# A minibinder against Pedobacter carbonic anhydrase

Target sequence (possibly one domain of the enzyme): MHHILFLVCPFSYLEQPLKRKFGKEHFFLTAPAAVFGWNQIDHLIVIRDLIVQQKVNEICLVTDTSCRFIDAVINRSEPFGVPAEQTIMSLYIKNYFNCFKDKSIAHQRYQLARLIMQQQIEQLTKVPLTGECIAQYSIIVKGLVSSSGNFLE

Starting binder, 65 residues: MKKEIEKKYEKLLKEIEKVNYDWDKSLELIREFYEDLIKKYGGDRYVGIFLSDKGIKLNLKIIEN

Structure prediction before any mutation:
Amino acid sequence: MHHILFLVCPFSYLEQPLKRKFGKEHFFLTAPAAVFGWNQIDHLIVIRDLIVQQKVNEICLVTDTSCRFIDAVINRSEPFGVPAEQTIMSLYIKNYFNCFKDKSIAHQRYQLARLIMQQQIEQLTKVPLTGECIAQYSIIVKGLVSSSGNFLE
Amino acid sequence: MKKEIEKKYEKLLKEIEKVNYDWDKSLELIREFYEDLIKKYGGDRYVGIFLSDKGIKLNLKIIEN
Repeated sequence: MHHILFLVCPFSYLEQPLKRKFGKEHFFLTAPAAVFGWNQIDHLIVIRDLIVQQKVNEICLVTDTSCRFIDAVINRSEPFGVPAEQTIMSLYIKNYFNCFKDKSIAHQRYQLARLIMQQQIEQLTKVPLTGECIAQYSIIVKGLVSSSGNFLE
Repeated sequence: MKKEIEKKYEKLLKEIEKVNYDWDKSLELIREFYEDLIKKYGGDRYVGIFLSDKGIKLNLKIIEN
């Protein structure tokens, strides 16, 4: 049986669409904006234990172009106060001239969601516990961007 | 603050039990829980919640920033 662990934002309501697309026997772990605390050992232990105990074969990190935290960063709105917003802002500032300057809001939302997904996957594979587990068990790691009811690679 | 979040989590577990672990109703309760946590406690704390479509399995972790 193929078990996917989806890493998602609880405010994006992706669990039902993902269950519809990929089937029933998958797991979900949530954090705001799908941005996880990779420097938090307790978080790494939870993910490692899920992989081993539930015999996870694939990890799929899914970000969302409609994310409220992405909106707050792009529009410079009052922040929600979650740590994820600092990560998102850093990505926005670092990539401003290459990815965001003079681009439509829709384009900016997509690119920022993609950059978040890529950064989170990079961290997931590099950190202790989860990175070691992925290598040891040959866990498939993928990312998706949710946009207008579709999941894009 | 941690004890308050844990009390809310235990209340969430009881509410999920009341709906007999119905997938759709439980997800809505979990989302309300997250909305309440962010509104009341800001970015200092948040939790990861583990879900399974074979049955709901919750694993609360409180993360200090």

The binder's first strand pairs with the target strand around Phe28 and Thr30, while its second helix lies across target Pro10, Phe11, Tyr13 and Glu15. Its tail reaches the target helix bearing His43 and Val46. All structures and effects on binding here come from a prediction model, not from experiments.

## The helix and the paired strand

Trial 1, R31L in the second helix, is predicted to weaken binding. Binder Arg31 rests against target Tyr13 and forms a salt bridge with Glu15. Leucine cannot pair with that charge, a possible cause, though the model cannot place this variant reliably.

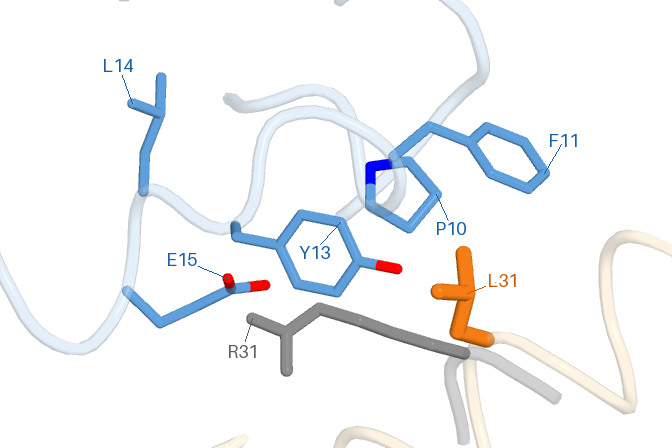
R31L beside target Tyr13 and Glu15, with the old side chain gray, the new one orange and target residues blue. In every panel, a dashed line is a polar contact in that particular model; only those that persist from model to model count as bonds in the text.

In trial 2, the strand substitution G48L makes binding more likely, by the model. Glycine only grazes target Leu29 and Thr30, whereas leucine reaches Phe36, His43 and Val46, probably burying hydrophobic surface that was left uncovered. G48L is carried forward.

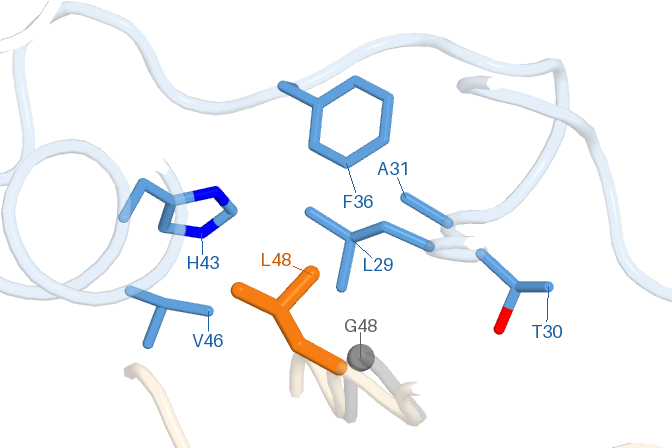
G48L with target Phe36, His43 and Val46.

Trial 3, Y46L in the same strand, leaves predicted binding about the same and is not kept. Tyrosine lies against target His43 and Pro83, while leucine only brushes Thr30 and Ala31. The ring's contacts seem dispensable in this pose.

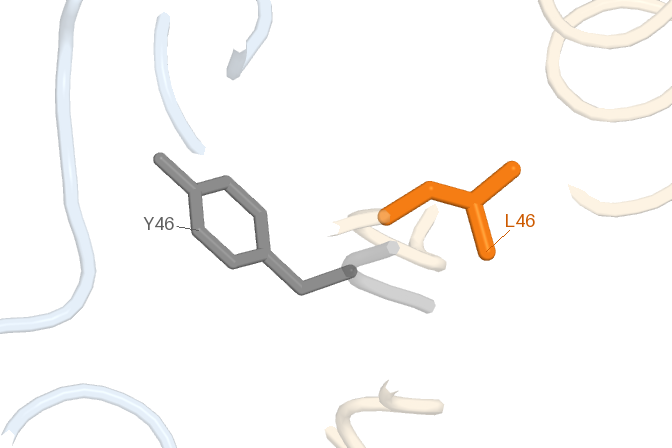
Y46L, with the old binder laid onto the new pose.

Trial 4 tries L51F farther along the strand, with no appreciable change in predicted binding. Phenylalanine loses leucine's contact with target Glu15 but preserves the packing and backbone hydrogen bond with Phe28. Extra bulk appears to add nothing, and leucine stays.

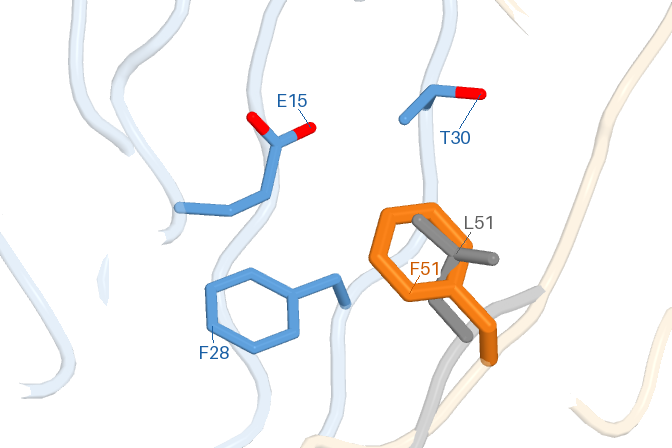
L51F near target Glu15, Phe28 and Thr30.

Trial 5, I38M/I49Y/F50E, is about as likely to bind, by the model, as the best design so far. On the helix, binder Met38 adds target Phe69 to its hydrophobic neighbors. On the strand, binder Tyr49 gains a hydrogen bond to target Glu15. Binder Glu50, however, gives up target Leu50 and sits near the like charge of Glu25. Gains and losses may cancel, and none of the substitutions is kept.

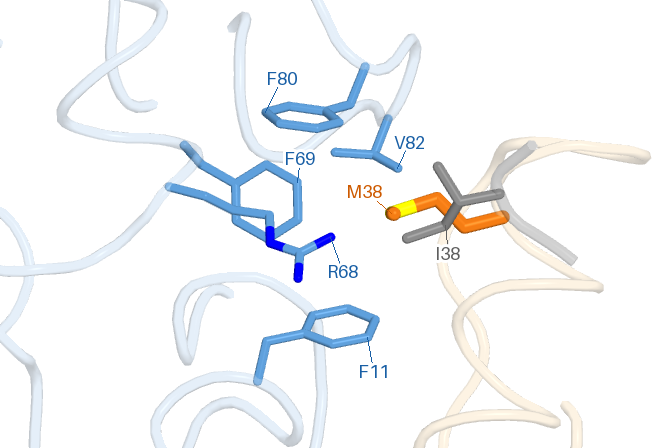
I38M among target Phe11, Phe69, Phe80 and Val82.

## The strand and its flanking loops

Trial 6, W23I/G42Y/F50V, is predicted to weaken binding. It removes two binder aromatics: helix residue Trp23, against target Gln16 and Phe28, and strand residue Phe50, against target Phe27 and Leu50. It also puts a ring in place of a loop glycine near target Phe80. The resulting pose is uncertain, and no single substitution can be blamed.

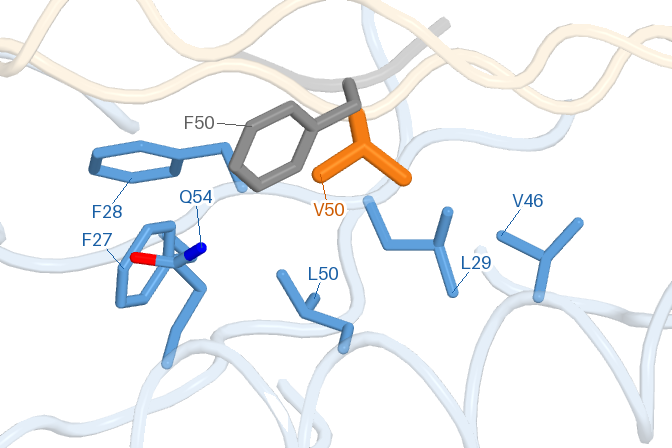
F50V with target Phe27, Leu50 and Gln54.

With G42D/F50M/D53V, trial 7 is far less likely to bind, by the model. Binder Asp53, in the loop after the strand, hydrogen-bonds to the backbone of target Glu25 and His26, which a valine side chain cannot do. Binder Gly42 and Phe50 are also replaced again, and without a dependable pose the cause stays open.

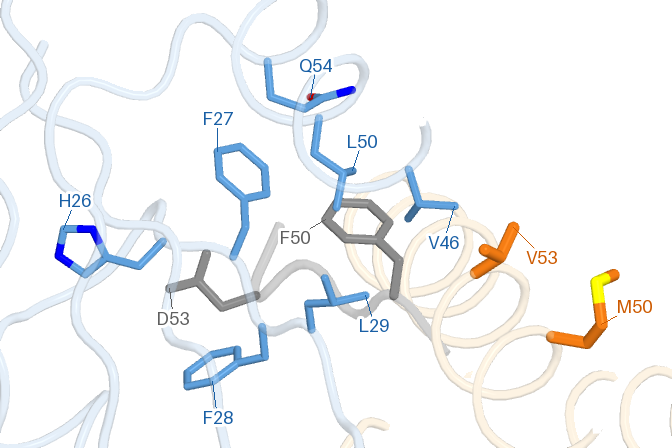
D53V and F50M near target His26, Phe27 and Leu50, with the variant laid onto the earlier design's pose.

Trial 8 places R45F in the loop before the strand and is predicted to strengthen binding. Both arginine and phenylalanine merely skim target Pro83, so the contacts do not explain the gain. R45F joins G48L in the best design so far.

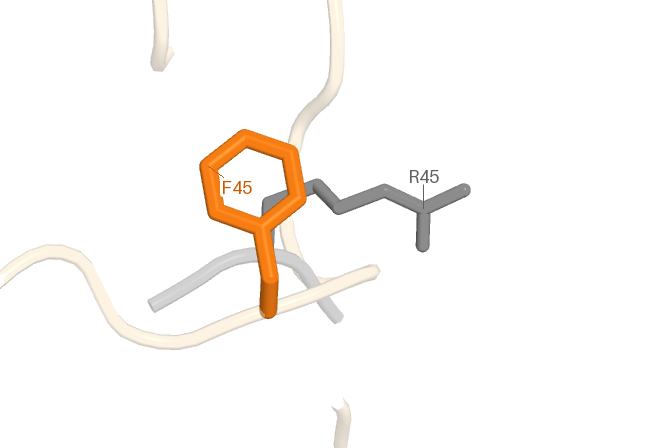
R45F on the binder.

## The helix face over target Pro10 to Glu15

Trial 9, Y34F, makes binding less likely, by the model. The ring still meets target Pro10 and Phe11, but the hydrogen bonds to the side chain and backbone of Thr30 disappear. Since only a hydroxyl is removed, those bonds are the probable reason.

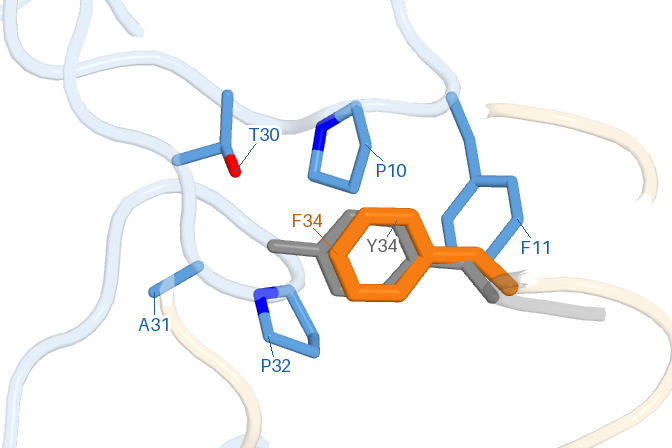
Y34F with target Pro10, Phe11 and Thr30.

Predicted binding also weakens with L27V in trial 10. Either residue touches target Glu15, but nearby binder Trp23 loses contact with target Gln16. Valine is shorter and less suited to a helix, so it may support this face less well.

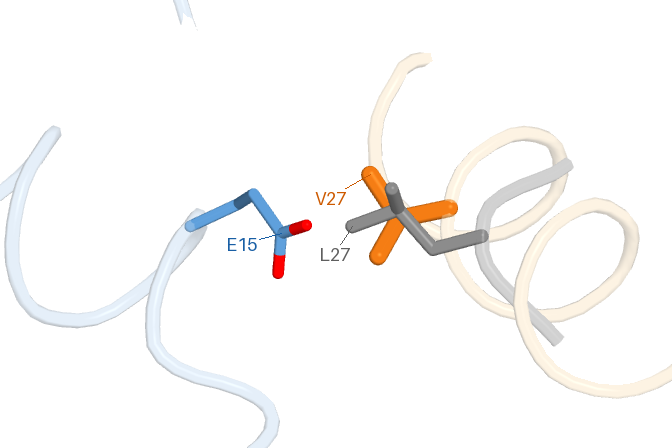
L27V beside target Glu15.

Trial 11, R31N, is predicted to weaken binding. Asparagine still touches target Tyr13 but loses the Glu15 salt bridge and a hydrogen bond to the Pro10 backbone. Taken with R31L, this suggests that the position benefits from arginine's reach and charge, which neither replacement supplies.

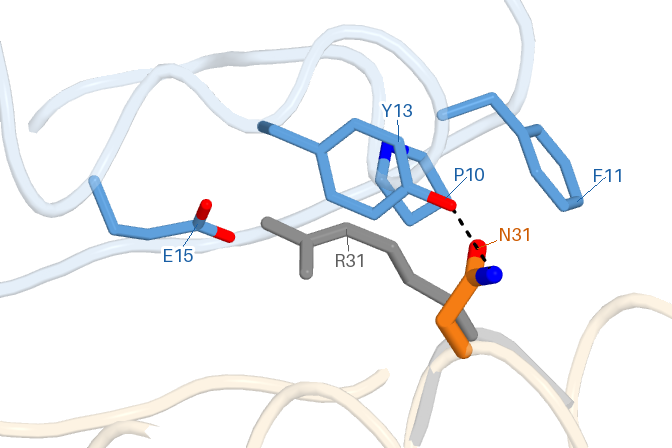
R31N with target Pro10, Tyr13 and Glu15.

In trial 12, E28Q/I38L makes little difference to predicted binding and is not kept. Binder position 28 hardly engages the target in either form, and Leu38 trades target Val82 for Phe69 and Phe80. Binder Arg31 loses its salt bridge and its hydrogen bond to target Pro10, while binder Glu35 gains a hydrogen bond to target Tyr13. The new contacts may offset the losses.

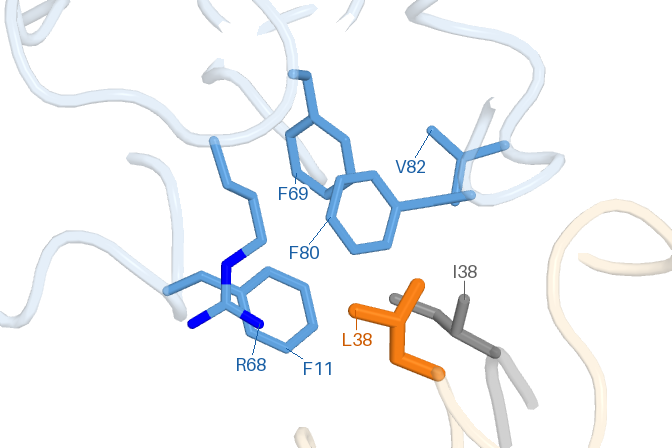
I38L among target Phe11, Phe69, Phe80 and Val82.

## The strand around target Phe27

Trial 13, L48F/I49Y/L60H, is predicted to strengthen binding greatly. The pose shifts, and binder position 48 leaves target Phe36, His43 and Val46 for Leu5, Phe27, Leu29, Leu50 and Gln54, a mostly hydrophobic patch suited to a broad ring. Binder Val47 takes over the backbone pairing with target Thr30 from position 49, where tyrosine now pairs with target Phe28 and hydrogen-bonds to Glu15. Binder loop position 60 has no lasting contact before or after.

The realigned strand plausibly explains the gain, but no substitution is isolated, and I49Y was also part of the neutral trial 5. All three are carried forward.

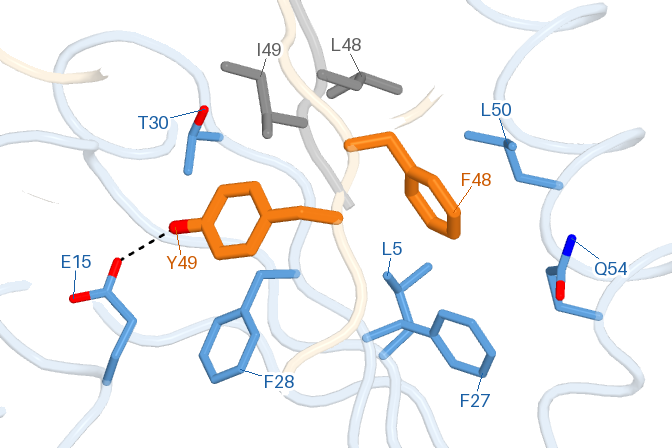
L48F and I49Y with target Leu5, Glu15, Phe27 and Phe28, with the old binder laid onto the new pose.

Trial 14, F50L, is far less likely to bind, by the model. Binder Phe50 spans target His3, Glu25, His26 and Phe27, while leucine misses both histidines. In this pose, the flat aromatic surface seems to matter beyond hydrophobicity alone. The neutral trial containing F50E used the earlier pose and included other substitutions that may have compensated.

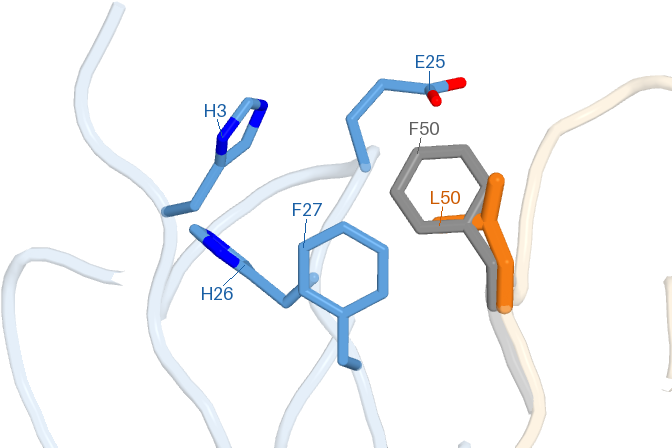
F50L with target His3, Glu25, His26 and Phe27.

## The surfaces near target Phe69 and His43

Trial 15, I38M/E64Q, makes binding more likely, by the model. Methionine keeps target Phe11 and Val82 and exchanges Phe80 for Phe69, perhaps because its flexible chain fits better among the rings. In the tail, binder Glu64 has a backbone hydrogen bond to target His43, which Gln64 only grazes. Either the repacking or the removal of a charge could be responsible, and both substitutions are kept.

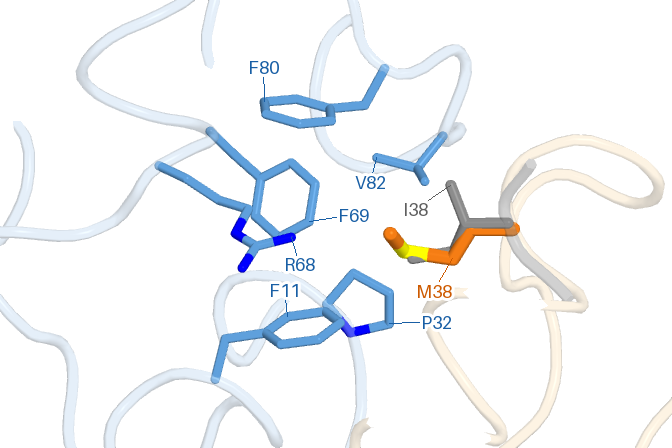
I38M with target Phe11, Phe69, Phe80 and Val82.

Weaker binding is predicted for trial 16, E28M/Y46Q/L51A. Binder Tyr46 now lies against target Leu29, Ala31, Phe36 and His43, with hydrogen bonds to His43 and the Gly37 backbone. Glutamine keeps target Phe36 and His43 and adds Thr30, but loses the rest. Binder Ala51 gives up target Glu15 and a backbone bond with Glu25, while binder position 28 remains peripheral. Thinner packing along the strand is a likely cause, though the substitutions cannot be separated.

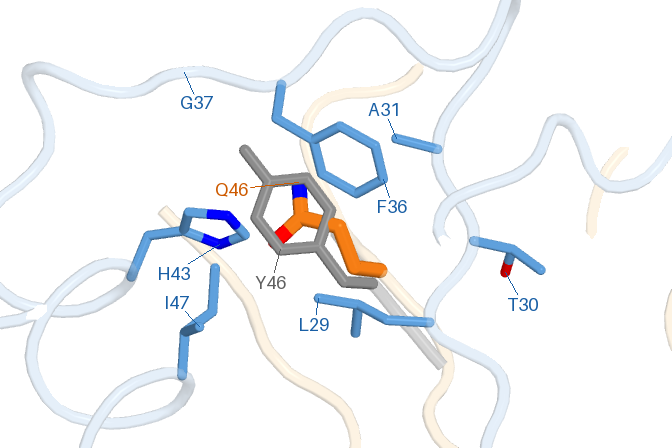
Y46Q with target Leu29, Phe36, Gly37 and His43.

Trial 17, N65A at the binder's C-terminus, leaves predicted binding essentially level and is not kept. Asparagine touches and hydrogen-bonds to target Gln40 and His43. Alanine holds only His43, through packing and a backbone hydrogen bond, so the amide seems to contribute little.

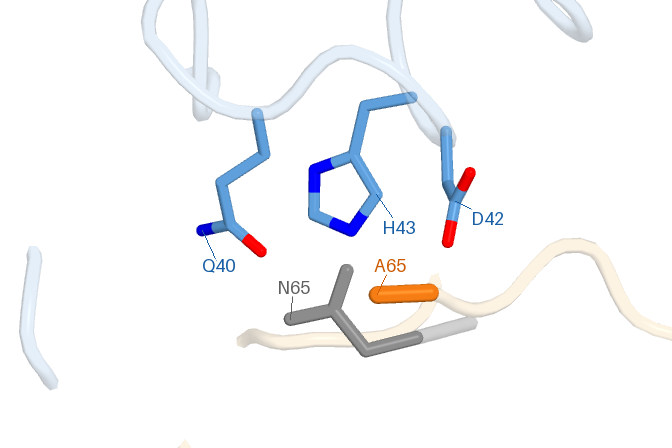
N65A near target Gln40, Asp42 and His43.

## The whole interface

The best design overall comes from trial 15. It carries I38M/R45F/G48F/I49Y/L60H/E64Q and, by the model, is far more likely to bind than the starting binder, with a confidently predicted interface.

Final sequence: MKKEIEKKYEKLLKEIEKVNYDWDKSLELIREFYEDLMKKYGGDFYVFYFLSDKGIKLNHKIIQN

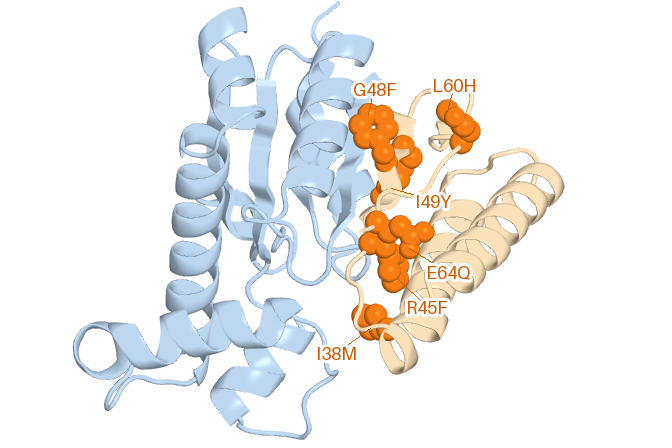
The final complex, with the target pale blue, the binder pale orange and side chains that differ from the start as orange spheres.

The predictions favor a binder strand that pairs with the target backbone between Glu25 and Thr30 and carries large, mostly aromatic side chains. Binder Phe48 covers the hydrophobic patch around target Phe27 and Leu29, binder Tyr49 reaches target Glu15, and binder Phe50 meets target His3 and His26. Phe50 has the clearest individual support, while the evidence for Phe48, Tyr49 and the flanking Tyr46 and Leu51 comes from combined substitutions.

On the binder helix, the predictions favor leucine at 27, a long cation at 31 facing target Glu15, and tyrosine at 34 with its hydroxyl on target Thr30. Position 38 accommodates several hydrophobic side chains beside target Phe11. Phenylalanine is preferred to arginine at binder position 45 for no evident reason, and position 65 tolerates alanine.

The changes to avoid, by the model, are shortening binder Leu27, neutralizing Arg31, removing the Tyr34 hydroxyl, leaving glycine at 48, and trading the Phe50 ring for an aliphatic side chain.